Engineer: This site on a DUF3173 family protein from Streptococcaceae is mostly helical, with leucines, an isoleucine and tyrosines lying among charged and polar side chains. How does a nanobody cover such a surface without stripping water from polar groups it cannot satisfy?

The target sequence is MIILVDKNDLMQLTGYSKTQSQNLIRRAKEKLVLEGLDWYKNKAIGRVPILAVEEILGYPIRNDTIEDVEKVG

The starting nanobody is QVQLQESGGGLVQAGGSLRLSCKASGITGGVLRMTWYRQAPGKERELVALIIDSDFIITVDSVKGRFTISRDNVQNTVYLEMNNLKPEDTAVYYCNALERRTFREYWGQGTQVTVSS

Analyst: The structures here are computed rather than measured, and so is every verdict on whether a substitution helps, harms or preserves binding. Numbering is sequential along each chain and follows no antibody scheme.

Engineer: The binder's Phe56, in CDR2, rests against target Tyr16, Gln20 and Leu24. Does phenylalanine 56 to serine weaken or strengthen binding?

Analyst: It is predicted to weaken it, so the starting design remains the running best. The mutant has no reliable placement on the target. Serine is probably too small and polar to cover that patch.

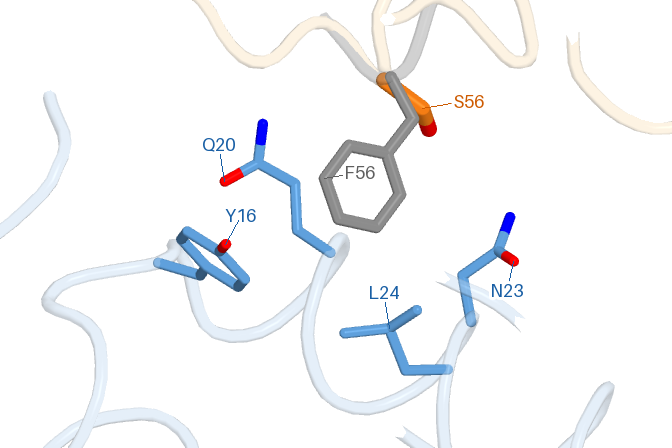
Phenylalanine 56 to serine is overlaid on the earlier pose, with the old side chain gray, the new one orange, and target Tyr16, Gln20, Asn23 and Leu24 blue. Each close-up shows one of several predicted models, with close polar atoms joined by dashes; the text goes by what most predictions agree on, which may be fewer bonds.

Engineer: Take serine 54 to aspartate with arginine 100 to glycine. In the binder, Ser54 of CDR2 has no consistent contact, while Arg100 of CDR3 sits near target Arg27. Is this mutant a stronger binder than the running best?

Analyst: Yes, it is predicted to be stronger, and both substitutions carry forward. Neither new residue holds a steady contact, but binder Ile52 now meets target Leu57. Relieving repulsion between the arginines is a plausible reason, though the two substitutions cannot be credited separately.

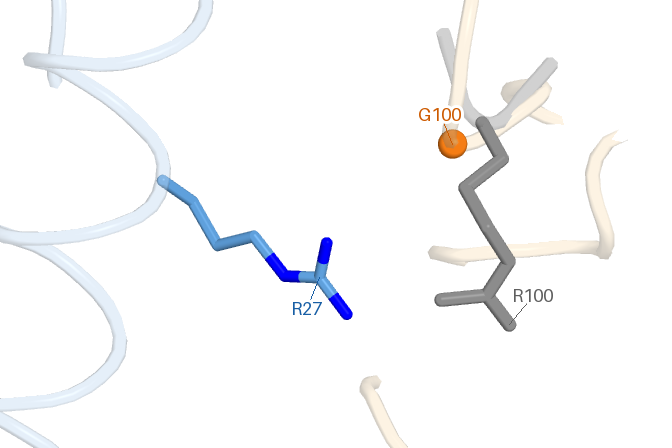
Arginine 100 to glycine is shown beside target Arg27.

Engineer: Binder Leu98, in CDR3, now only grazes target Glu55 and Ile56. Does leucine 98 to arginine make this a better binder?

Analyst: No, a far worse one by prediction, with no dependable binding pose. Despite the nearby glutamate, a long, charged side chain may fit poorly beside the target's nonpolar Ile56.

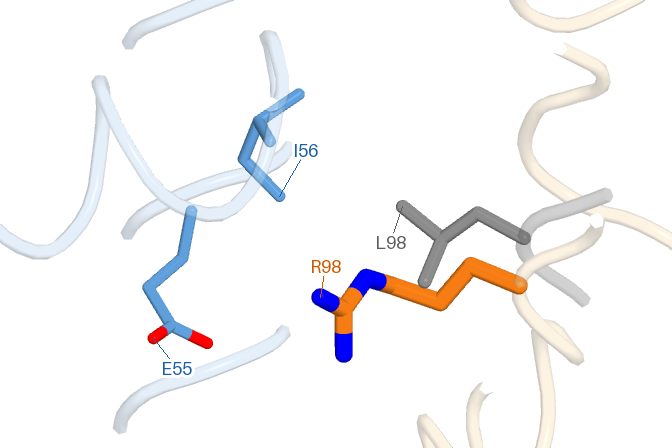
Leucine 98 to arginine is shown with target Glu55 and Ile56.

Engineer: In the running best, Phe56 touches target Leu57 as well as Tyr16, Gln20 and Leu24. Can I order phenylalanine 56 to serine on this background without worrying about losing binding?

Analyst: No, binding is expected to drop, and the placement is again uncertain. The substitutions at binder positions 54 and 100 apparently do not make this packing dispensable.

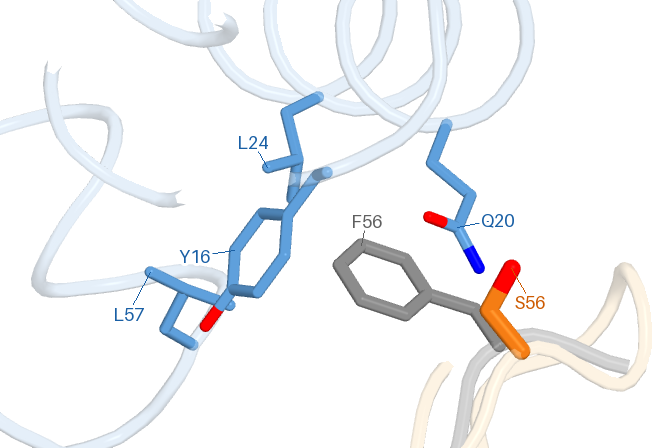
Phenylalanine 56 to serine is overlaid on the earlier pose near target Tyr16, Gln20, Leu24 and Leu57.

Engineer: Suppose phenylalanine 56 to serine comes with isoleucine 58 to threonine. Binder Ile58, also in CDR2, lies against target Tyr16 and Tyr59, adjoining the phenylalanine's patch. Is binding enhanced?

Analyst: No, predicted binding is diminished, and no convincing complex emerges. Both substitutions remove nonpolar surface, but the serine is unfavorable alone, so the threonine's share is unknown.

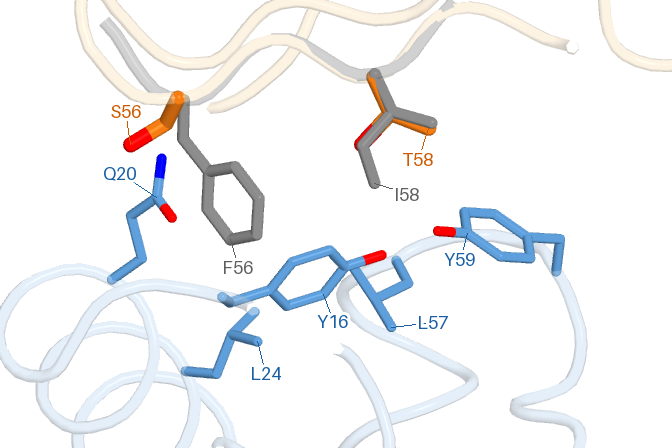
Phenylalanine 56 to serine and isoleucine 58 to threonine are overlaid on the earlier pose near target Tyr16, Gln20, Leu24, Leu57 and Tyr59.

Engineer: In the binder's CDR3, Glu99 has no regular partner, and Phe103 lies on target Glu30, Lys31 and Ile56. Does glutamate 99 to aspartate with phenylalanine 103 to arginine weaken or strengthen binding?

Analyst: The pair weakens computed binding and leaves the pose unresolved. The ring probably covers the isoleucine and the hydrocarbon stems of the two charged residues, which arginine would do less well. The aspartate could also contribute.

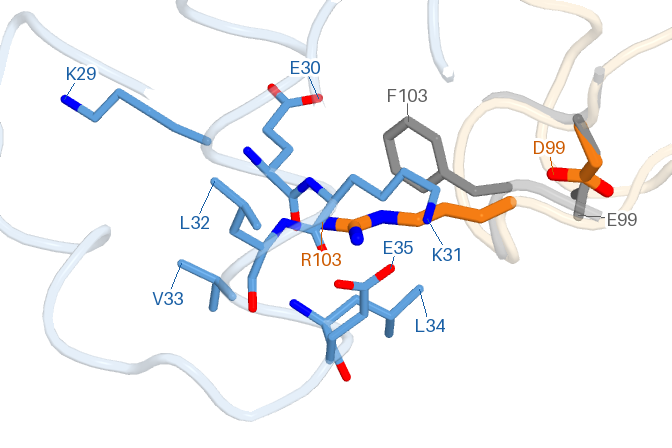
Phenylalanine 103 to arginine and glutamate 99 to aspartate are overlaid on the earlier pose, with target residues including Glu30, Lys31 and Leu34.

Engineer: Phenylalanine 56 to histidine keeps a ring where the binder meets target Tyr16, Gln20, Leu24 and Leu57. Is that mutant stronger than the running best?

Analyst: No, it is modelled as far weaker, with no trustworthy placement. A ring alone seems insufficient. Histidine's nitrogens need hydrogen bonds, which this largely nonpolar patch may not supply.

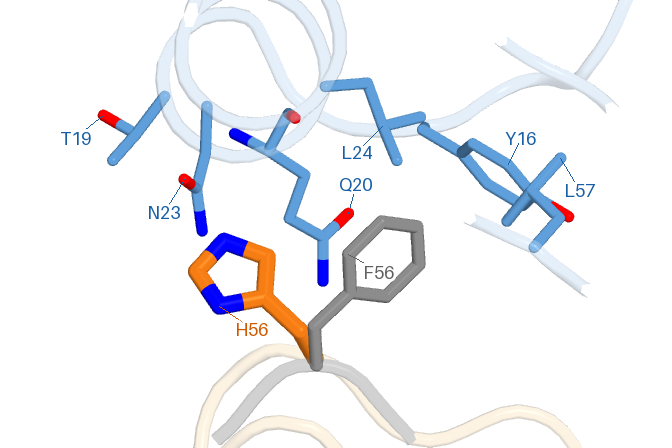
Phenylalanine 56 to histidine is overlaid on the earlier pose, with target residues including Tyr16, Gln20, Leu24 and Leu57.

Engineer: Binder Asp53, in CDR2, forms a salt bridge with target Arg27 and a hydrogen bond with target Asn23. Does aspartate 53 to glycine make a better binder?

Analyst: No, the prediction is a much worse one, without a settled pose. Glycine removes the carboxylate and may also loosen the loop, and either could explain the loss.

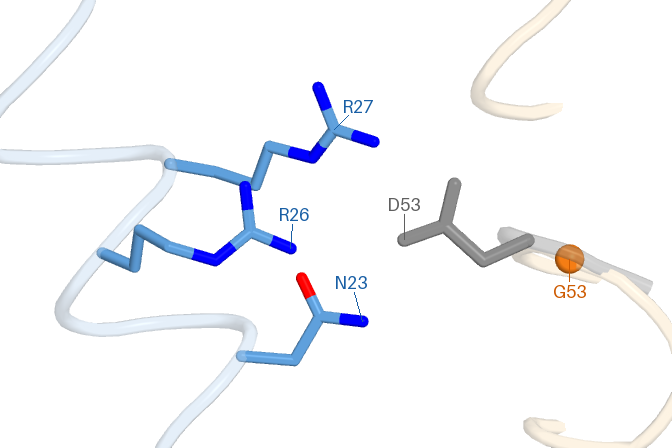
Aspartate 53 to glycine is shown with target Asn23, Arg26 and Arg27.

Engineer: Binder Phe56 still covers target Tyr16, Gln20, Leu24 and Leu57. Can I order phenylalanine 56 to leucine without worrying about losing binding?

Analyst: Yes, binding is expected to improve, and this becomes the running best. Leu56 packs against target Tyr16, Gln20 and Leu24, and the backbone of binder Asp55 gains a hydrogen bond to that glutamine. In the framework, Tyr37 loses its hydrogen bond to the backbone of target Gly58, and Leu47 leaves target Tyr59. Together with serine and histidine, this suggests that the position needs nonpolar bulk but not aromaticity.

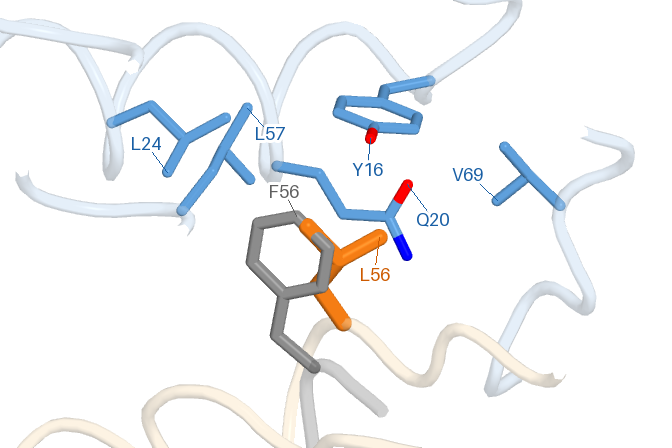
Phenylalanine 56 to leucine is shown with target Tyr16, Gln20, Leu24, Leu57 and Val69.

Engineer: Binder Ile52, in CDR2, leans on target Leu57. Is binding enhanced by isoleucine 52 to leucine?

Analyst: Yes, predicted binding is greatly enhanced, and the substitution is kept. Leu52 only brushes target Leu24, Ile56 and Leu57. Binder Arg33 and Leu50 gain packing on target Gly58, and binder Leu47 regains target Tyr59 as Leu50 leaves it. Hydrogen bonds disappear between binder Arg33 and the target's Leu57 backbone, and between binder Asp53 and target Asn23. Moving the side chain's branch may let the interface settle differently, but these contacts do not explain so large a gain.

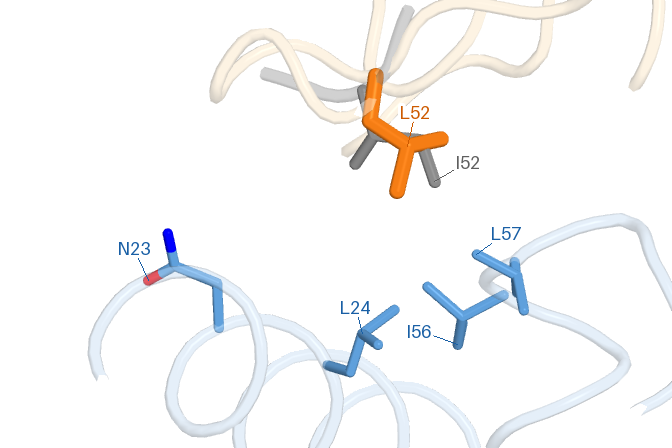
Isoleucine 52 to leucine is shown with target Asn23, Leu24, Ile56 and Leu57.

Engineer: Binder Leu32, in CDR1, rests on target Arg27. Does leucine 32 to aspartate weaken or strengthen binding?

Analyst: It sharply weakens predicted binding, and the mutant cannot be placed with confidence. The target's arginine already pairs with binder Asp53, so another carboxylate may pay for shedding water while giving up the leucine's packing.

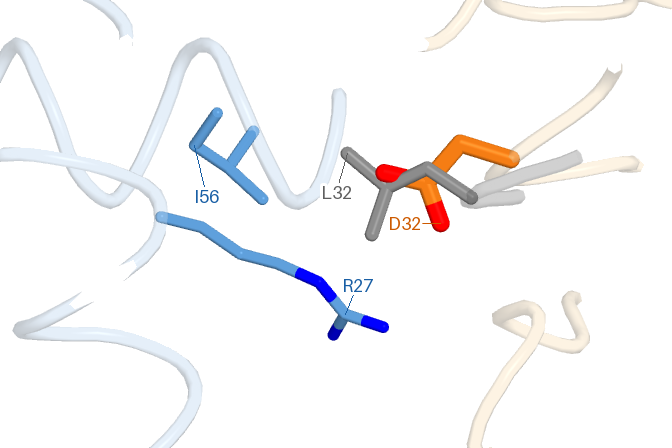
Leucine 32 to aspartate is shown with target Arg27 and Ile56.

Engineer: In CDR2, Leu50 touches target Gly58, and Asp53 keeps its salt bridge to target Arg27. Is the mutant with leucine 50 to valine and aspartate 53 to asparagine stronger than the running best?

Analyst: No, it is computed to be far weaker. Val50 scarcely reaches target Leu57, Asn53 only skims target Arg27, and binder Arg33 loses its packing on target Gly58. Losing the salt bridge is a likely cause, consistent with the glycine mutant, but the shorter valine may share the blame.

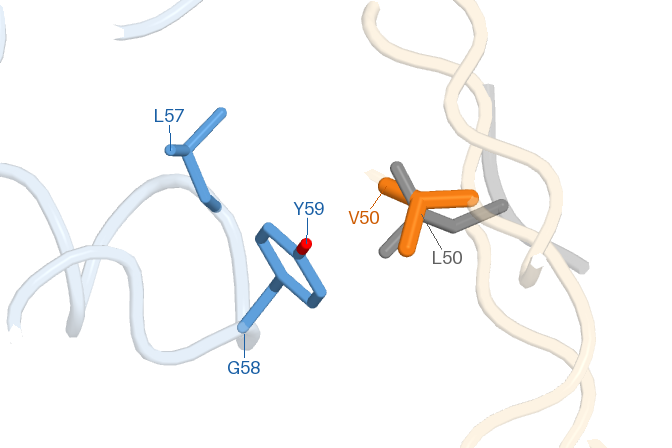
Leucine 50 to valine is shown with target Leu57, Gly58 and Tyr59.

Engineer: Binder Asp54 now hydrogen-bonds to target Asn23, and binder Gly100 lightly touches target Arg27. Does aspartate 54 to histidine with glycine 100 to leucine make a better binder?

Analyst: No, a far worse one in the predictions. His54 packs against the asparagine and Leu100 against the arginine, but the hydrogen bond is gone. That loss, the missing negative charge or crowding at position 100 could each outweigh the added packing.

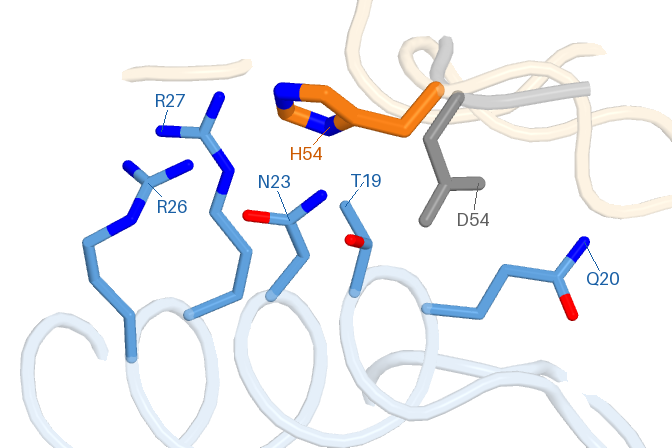
Aspartate 54 to histidine is shown with target Thr19, Gln20, Asn23, Arg26 and Arg27.

Engineer: With binder Leu50 sitting on target Gly58, can I order leucine 50 to isoleucine without worrying about losing binding?

Analyst: Yes, binding is expected to hold about steady, though the running best keeps leucine. Ile50 meets the same glycine, so this contact seems to accept either isomer.

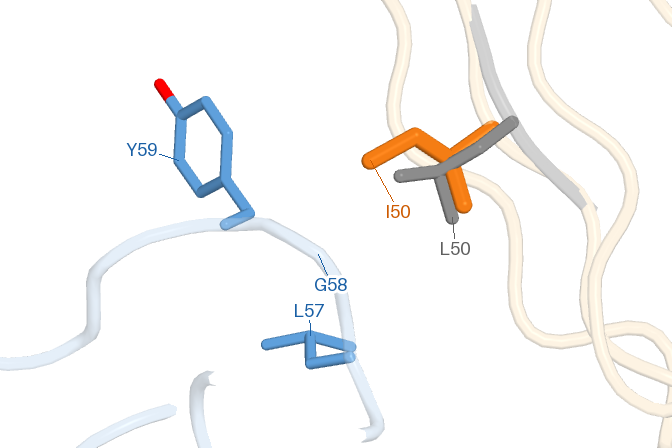
Leucine 50 to isoleucine is shown with target Leu57, Gly58 and Tyr59.

Engineer: Binder Arg33, in CDR1, hydrogen-bonds to the target backbone at Glu55 and Ile56 and lies along target Leu57 and Gly58. Is binding enhanced by arginine 33 to phenylalanine?

Analyst: No, modelled binding is greatly diminished, with no clear pose. Arginine probably satisfies exposed carbonyls at the end of a target helix, and a phenyl ring cannot donate those hydrogen bonds.

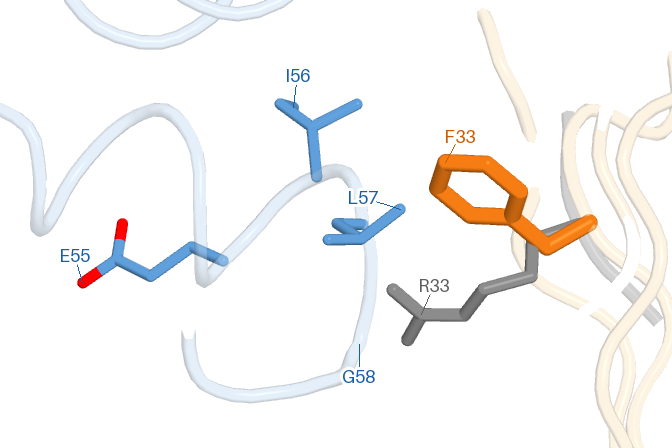
Arginine 33 to phenylalanine is overlaid on the earlier pose near target Glu55, Ile56, Leu57 and Gly58.

Engineer: Binder Phe103 now spans target Glu30, Lys31, Leu34 and Ile56. Does phenylalanine 103 to glycine weaken or strengthen binding?

Analyst: It is predicted to weaken it severely, leaving the complex ill defined. Removing the ring presumably uncovers that surface and may make CDR3 more flexible.

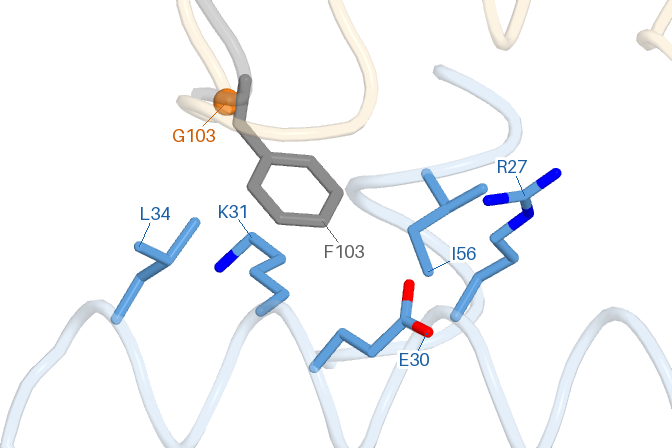
Phenylalanine 103 to glycine is shown with target Arg27, Glu30, Lys31, Leu34 and Ile56.

Engineer: Which design is best overall?

Analyst: The one combining isoleucine 52 to leucine, serine 54 to aspartate, phenylalanine 56 to leucine and arginine 100 to glycine. Its predicted binding is far better than that of the start, and its interface is modelled with confidence.

Its sequence is QVQLQESGGGLVQAGGSLRLSCKASGITGGVLRMTWYRQAPGKERELVALILDDDLIITVDSVKGRFTISRDNVQNTVYLEMNNLKPEDTAVYYCNALEGRTFREYWGQGTQVTVSS

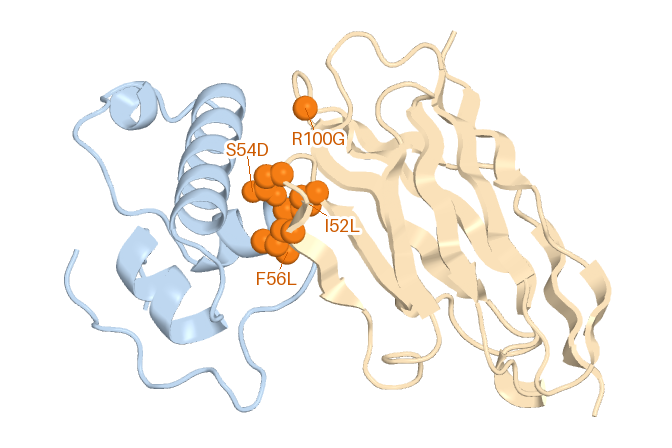
The whole final complex shows the target in pale blue and the binder in pale orange, with side chains that differ from the start as orange spheres.

Engineer: What does this target want from a binder?

Analyst: The predictions favor two polar anchors: binder Arg33 donating hydrogen bonds to the target backbone, and binder Asp53 pairing with target Arg27. Around them they favor nonpolar packing, with Leu32 on that same arginine, Phe103 across target Glu30, Lys31, Leu34 and Ile56, and Leu56 by target Tyr16 and Gln20. Shape matters at binder position 52, where leucine far outdoes isoleucine, while position 50 accepts either. Binder Asp54 and Gly100 are favored together, though their separate roles are unknown.

The predictions argue against small or polar residues at binder position 56, against removing either anchor or the ring at 103, and against swapping Leu32 or Leu98 for a charged residue merely because the target has an opposite charge nearby.